Researcher: What is the target?

Modeller: A DUF86 domain-containing protein from Clostridia, possibly just one domain of it. The site is a largely helical surface, formed by stretches near the two ends of the chain.

Researcher: The target sequence is: MNKEKIYRQLSLLKKYLKELNSLKNTPFDEFEENSIIRAAAERLLQVAIETVQNIGNHIIASRGYRNPKDYADIFRVLEEEKILPHDFSENLQQMAKFRNRLVHIYWDIDIKKVYDIIQNNLEDFERFAQIIIEEMDKEN

The starting binder, a nanobody, is: QVQLQESGGGLVQAGGSLRLSCVASGRISNDRFDVWFRQAPGKERKFVAAILDDVTTYAESVKGRFTISRDNAKNTVHLQMNSLKPEDTAVYYCHSYDFSTKRHYWGKGTQVTVSS

This is the structural model for those sequences.
Amino acid sequence: MNKEKIYRQLSLLKKYLKELNSLKNTPFDEFEENSIIRAAAERLLQVAIETVQNIGNHIIASRGYRNPKDYADIFRVLEEEKILPHDFSENLQQMAKFRNRLVHIYWDIDIKKVYDIIQNNLEDFERFAQIIIEEMDKEN
Amino acid sequence: QVQLQESGGGLVQAGGSLRLSCVASGRISNDRFDVWFRQAPGKERKFVAAILDDVTTYAESVKGRFTISRDNAKNTVHLQMNSLKPEDTAVYYCHSYDFSTKRHYWGKGTQVTVSS
């Protein structure tokens, strides 16, 4: 397992979260009307989700766990191995499905959903980071 | 061989402040991941704060009250703890993962007790 890679990805995730948190103060009307703010929000959310997926996939590969069938399945595997609680795994699986829409269906992005995630779900990323830091502490 | 040593713990009234220090003896790389953990009696060890370069991360329960910092010249990591609450009572441990040696180092812990 390359723990340096994991710790550097956690640091990168924090940088993305700082930028996303700065957007919380934007009223929805301004958020909806400003194409530069929307593009930044969508890209930052995409790369934050991808960072979480990359960390999860690295742990799975390094520990020889079951190969995930898709990006959402990364979190199911981590749940099977008791790294993630069930409810939290389900939340992250929904986030992975939304990331697929950001990447593949960009012409039909629900900007209300992007805004709602920024307002209400950034703590999911911070909770993931805490779980990984505590998991790496166990790896002595 | 690197050893970590915490200091600055003790007894403090609720609302008070403490500053923890973690000094590394021996050769440790500045390219490392530093973490404070805490463990209350009968509970699991929990994440408090981490620092890599200039990027800091905090547990939700301590955000706005605690500040992690690092002094590379002194090989010291600090945890400034303000607005302390009885639920902050725990043994506080520092932990470092050195990227150059790929080794983990732990301190022995320092007791923090916050009285109501």

Modeller: Numbering runs sequentially along each chain, with no antibody scheme. All the structures and binding outcomes here are computed estimates, and none has been measured.

Researcher: Binder Phe99, in CDR3, rests against target Glu4, Tyr7 and Arg8. Would the F99Y variant bind weaker or stronger than the starting design, our running best?

Modeller: Much weaker, the prediction says. The binder shifts, and Tyr99 meets target Lys5 and Asn54 and hydrogen-bonds to His58. Binder Asp31 loses its salt bridge to Arg8, and binder Val35 leaves Ile133. The original pocket may have no room for a hydroxyl.

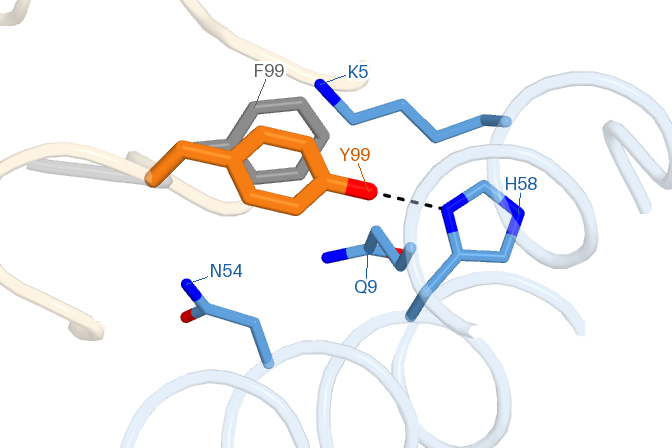
F99Y near target Lys5, Gln9, Asn54 and His58, with the old binder overlaid on the new pose (old side chain gray, new orange, target residues blue). Throughout, dashed lines are the polar contacts of just the one model drawn; the text follows the consensus of the predictions, so the two can differ.

Researcher: Binder Phe33, in CDR1, touches target Tyr7 and Ile133. If we make F33Q, do we lose affinity?

Modeller: Yes, predicted affinity falls sharply, and no reliable pose emerges. A polar amide is probably a poor substitute for a ring between these hydrophobic side chains.

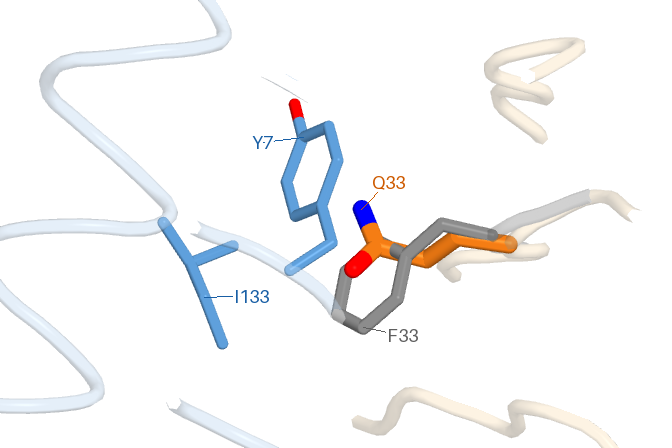
F33Q overlaid on the earlier pose, with target Tyr7 and Ile133.

Researcher: Can you tell me whether F33I, replacing that same ring, damages the interface?

Modeller: Yes, modelled binding suffers. Ile33 keeps Tyr7 but loses Ile133, as does binder Phe37. Binder Leu52 trades Ser11 for Tyr7, and binder Asp53 gains a salt bridge to Arg8. Isoleucine seems unable to span the gap the ring fills.

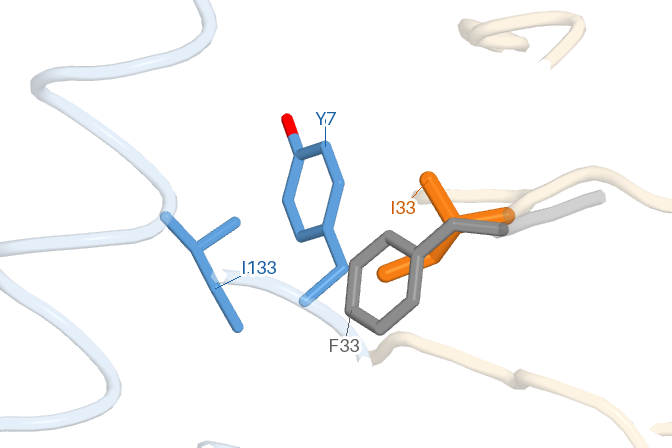
F33I with target Tyr7 and Ile133.

Researcher: Binder Leu52, in CDR2, lies against target Arg8 and Ser11. Where does L52R stand relative to the running best?

Modeller: Far behind in predicted binding, with no trustworthy placement. A long, positive side chain beside Arg8 plausibly brings both crowding and repulsion.

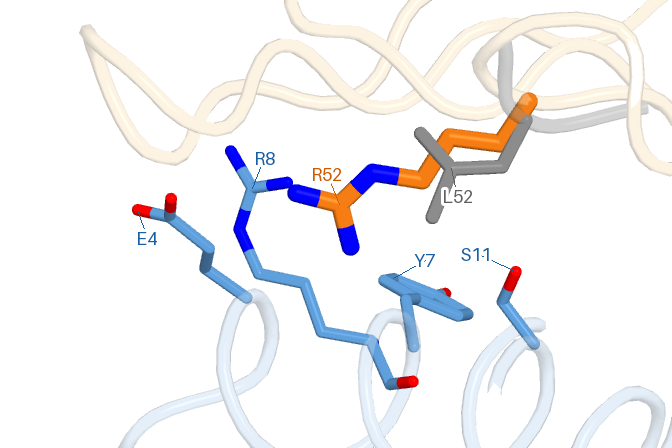
L52R overlaid on the earlier pose, with target Glu4, Tyr7, Arg8 and Ser11.

Researcher: Binder Tyr97, in CDR3, contacts target Lys3 and Tyr7. Is Y97V worth pursuing?

Modeller: No, it is expected to bind far worse, and its position is uncertain. Valine is probably too short to cover those residues as a ring does.

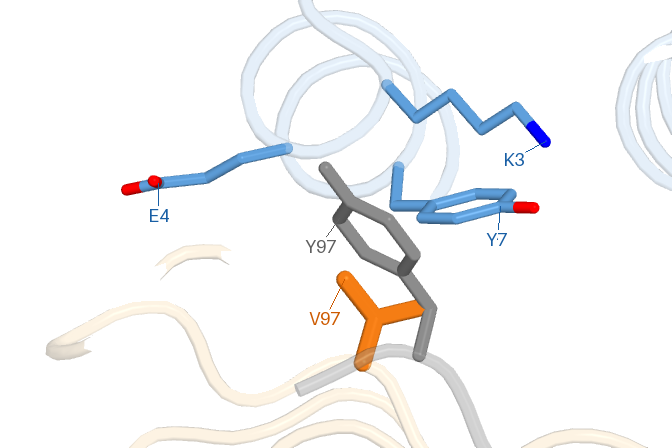
Y97V with target Lys3, Glu4 and Tyr7.

Researcher: Back at binder Leu52, beside Arg8 and Ser11, would L52S help or hurt?

Modeller: Hurt badly, by the prediction, leaving no convincing complex. Serine adds no charge or bulk, so the leucine's nonpolar packing itself seems to matter.

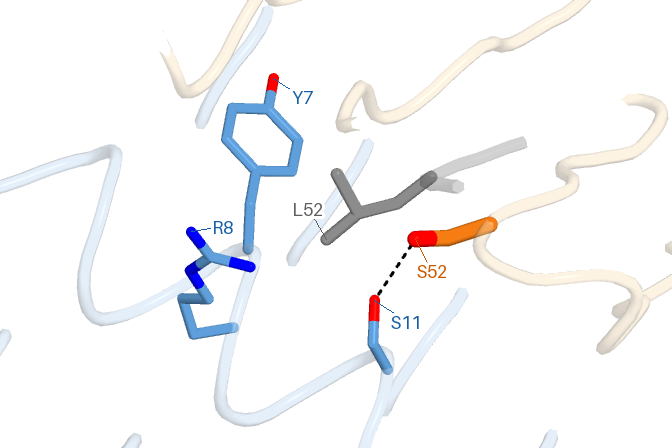
L52S with target Tyr7, Arg8 and Ser11.

Researcher: Binder Val35, in CDR1, sits against target Ile133. Would V35Y bind weaker or stronger?

Modeller: Much weaker, as modelled, with no dependable pose. Tyrosine may be too large for the space beside Ile133.

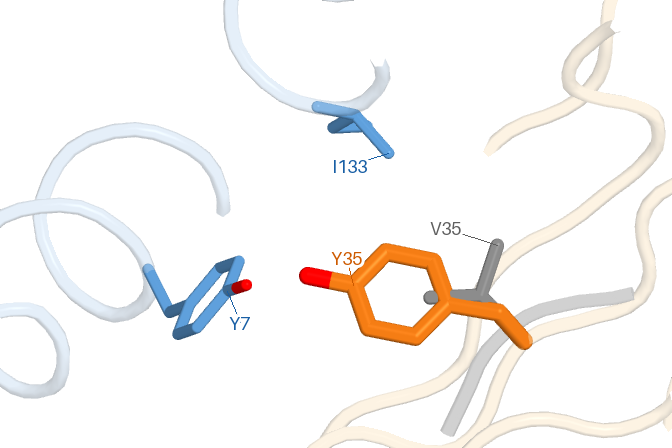
V35Y overlaid on the earlier pose, with target Tyr7 and Ile133.

Researcher: If F99N removes the binder's ring from Glu4, Tyr7 and Arg8, do we lose affinity?

Modeller: Yes, computed affinity drops steeply, and the binder has no clear placement. Small, polar asparagine presumably cannot replace that broad packing surface.

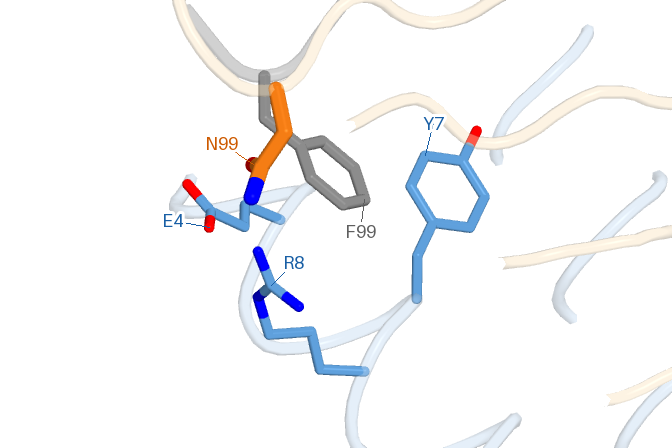
F99N overlaid on the earlier pose, with target Glu4, Tyr7 and Arg8.

Researcher: Does F99L, putting a nonpolar side chain by those same target residues, damage the interface?

Modeller: Yes, predicted binding suffers greatly, again without a credible pose. Taken with tyrosine and asparagine, this suggests the pocket favors phenylalanine's flat, unsubstituted ring.

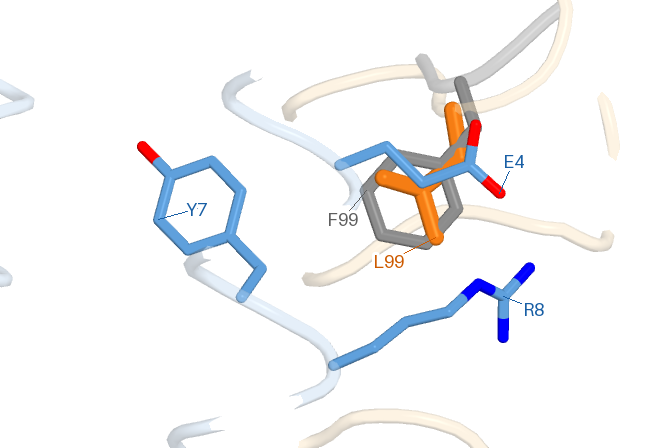
F99L overlaid on the earlier pose, with target Glu4, Tyr7 and Arg8.

Researcher: L52Y puts a ring where the binder's leucine meets Arg8 and Ser11. Where does that variant stand?

Modeller: Far behind the running best in computed binding, with the complex unresolved. Arginine, serine and tyrosine all fare badly, so leucine's size and nonpolar character probably both count.

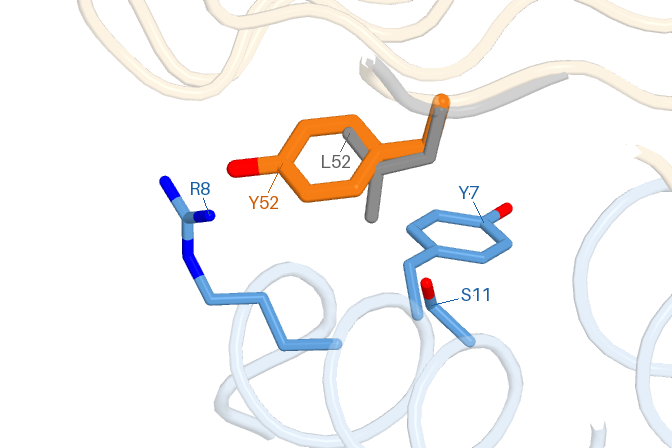
L52Y overlaid on the earlier pose, with target Tyr7, Arg8 and Ser11.

Researcher: Binder Thr56, in CDR2, only grazes target Lys14. Is T56S worth pursuing?

Modeller: No, it is predicted to bind far worse and has no reliable pose. So faint a contact doesn't explain that; perhaps threonine's branching supports the loop's shape.

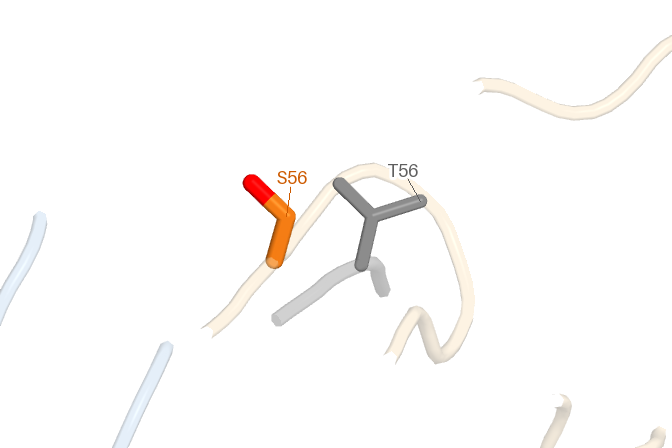
T56S, with no target residue close enough to be drawn.

Researcher: Binder Ala50, also in CDR2, is just within reach of target Ile133. Would A50G help or hurt?

Modeller: It is expected to hurt greatly, and the placement becomes uncertain. The light contact says little about why, though glycine could leave a cavity or loosen the backbone.

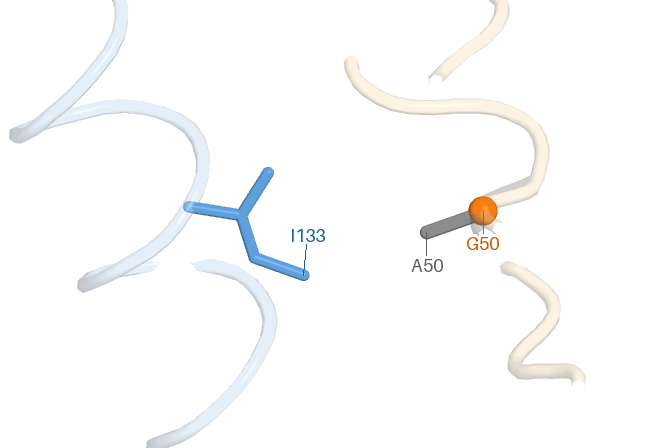
A50G overlaid on the earlier pose, with target Ile133.

Researcher: And would A50V, enlarging that side chain near Ile133, bind weaker or stronger?

Modeller: Far weaker, according to the prediction, with no believable pose. Since shrinking and enlarging both cost so much, the space may fit just a methyl group.

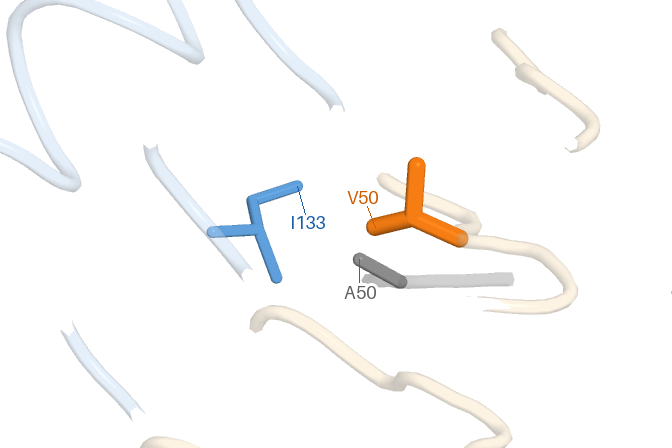
A50V with target Ile133.

Researcher: If we make V35I, where the binder's valine touches Ile133, do we lose affinity?

Modeller: No, predicted affinity is about the same. Ile35 still contacts Ile133, so the position seems to accept an extra carbon, though not a tyrosine ring. The running best keeps valine.

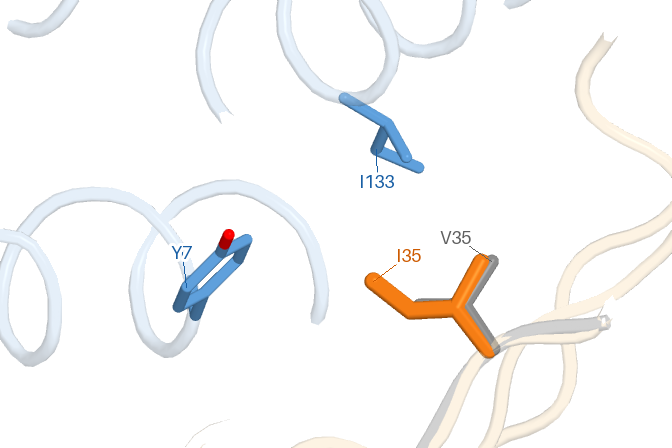
V35I with target Tyr7 and Ile133.

Researcher: Does F33L, exchanging the binder's ring between Tyr7 and Ile133 for leucine, damage the interface?

Modeller: Yes, modelled binding suffers severely, and no firm pose appears. Glutamine, isoleucine and leucine all trail phenylalanine, which points to a need for the ring. The contacts don't explain why isoleucine loses less.

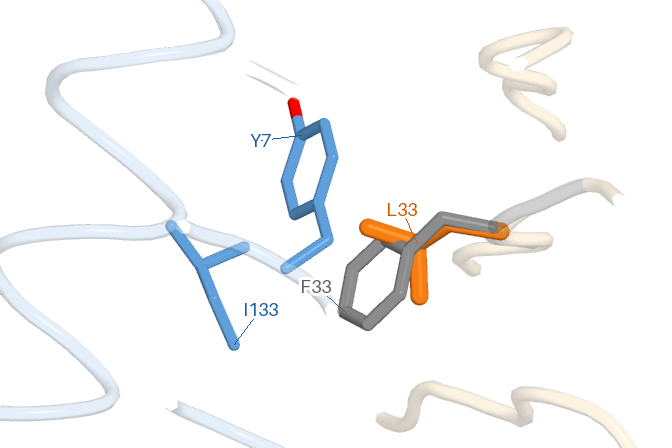
F33L overlaid on the earlier pose, with target Tyr7 and Ile133.

Researcher: Binder Thr57, in CDR2, brushes target Lys14. Where does T57M stand relative to the running best?

Modeller: Ahead in predicted binding. Met57 nestles against target Leu10, Ser11 and Lys14. Its longer, flexible side chain probably covers nonpolar surface that threonine cannot reach. This variant becomes the running best.

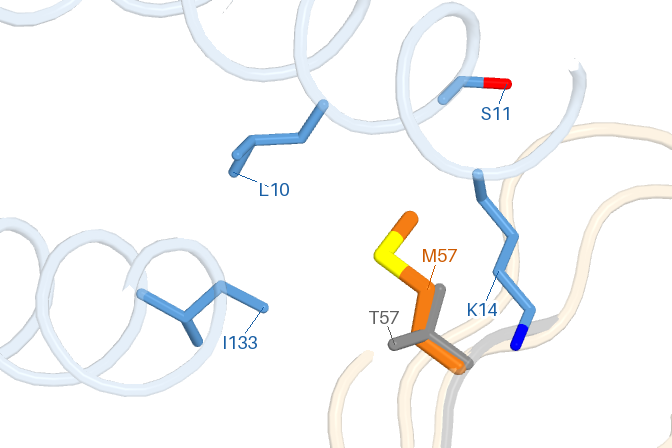
T57M with target Leu10, Ser11, Lys14 and Ile133.

Researcher: Binder Asp53, in CDR2, has no lasting contact with the target. Is D53E, added to T57M, worth pursuing?

Modeller: Not for binding, which is predicted to be roughly unchanged. Glu53 does form a salt bridge with target Arg8. That arginine already pairs with binder Asp31, and water may weaken the new attraction. The mutation is not carried forward.

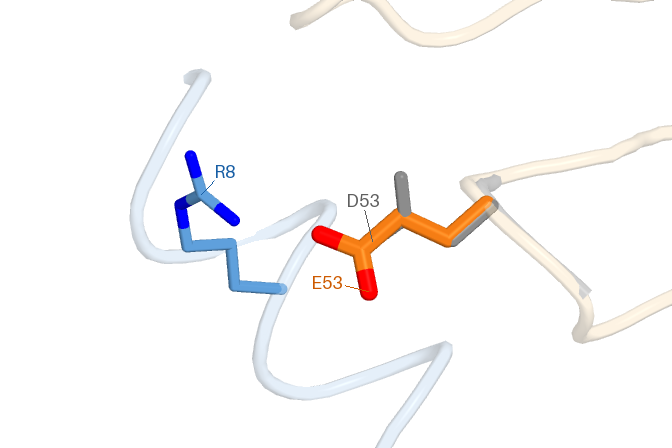
D53E with target Arg8.

Researcher: Binder His104, in CDR3, hydrogen-bonds to target Lys3 and lies against it and Asn140. Would H104D, on top of T57M, help or hurt?

Modeller: Help, the prediction says. Asp104 forms a salt bridge with Lys3 and stays against Asn140, although binder Phe37 loses contact with Glu134. A negative charge likely suits the lysine better than a mostly neutral histidine does. This mutation is kept.

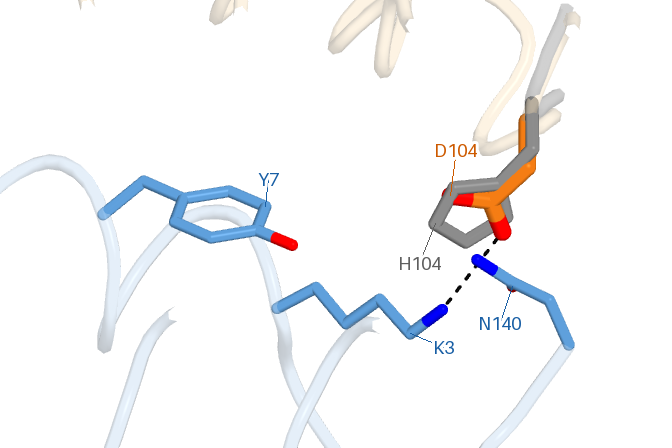
H104D with target Lys3, Tyr7 and Asn140.

Researcher: Which design is best overall?

Modeller: The one carrying T57M and H104D. It is predicted to bind far better than the start, and its interface is modelled with confidence.

Its sequence is: QVQLQESGGGLVQAGGSLRLSCVASGRISNDRFDVWFRQAPGKERKFVAAILDDVTMYAESVKGRFTISRDNAKNTVHLQMNSLKPEDTAVYYCHSYDFSTKRDYWGKGTQVTVSS

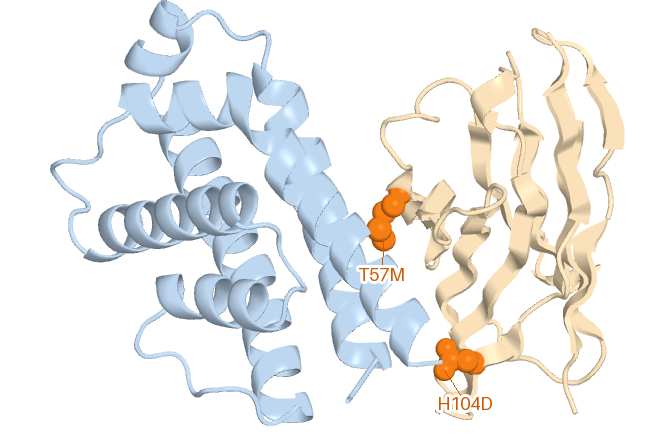
The whole final complex, with the target pale blue, the binder pale orange and the side chains changed by T57M and H104D as orange spheres.

Researcher: What does this target want from a binder?

Modeller: The predictions favor closely fitted packing around target Tyr7 and Ile133. On the binder, that means phenylalanine at 33 and 99, tyrosine at 97, leucine at 52, alanine at 50, and valine or isoleucine at 35. Threonine is preferred to serine at 56, for unclear reasons. Binder framework residues Phe37 and Phe47 also cover Ile133, and Trp106 meets target Asp137, though these positions are untested.

Around that core, the predictions favor methionine at binder position 57, reaching target Leu10, and aspartate at 104, facing target Lys3. Binder Asp31, Arg45 and Lys63, also untested, pair with target Arg8, Asp137 and Glu126 respectively. They argue against swapping the central rings for polar or aliphatic side chains, adding a hydroxyl at 99, putting a bulky ring at 35, and resizing or charging the leucine at 52. Any change of size at 50 looks risky too, and an extra salt bridge, as at 53, need not improve predicted binding.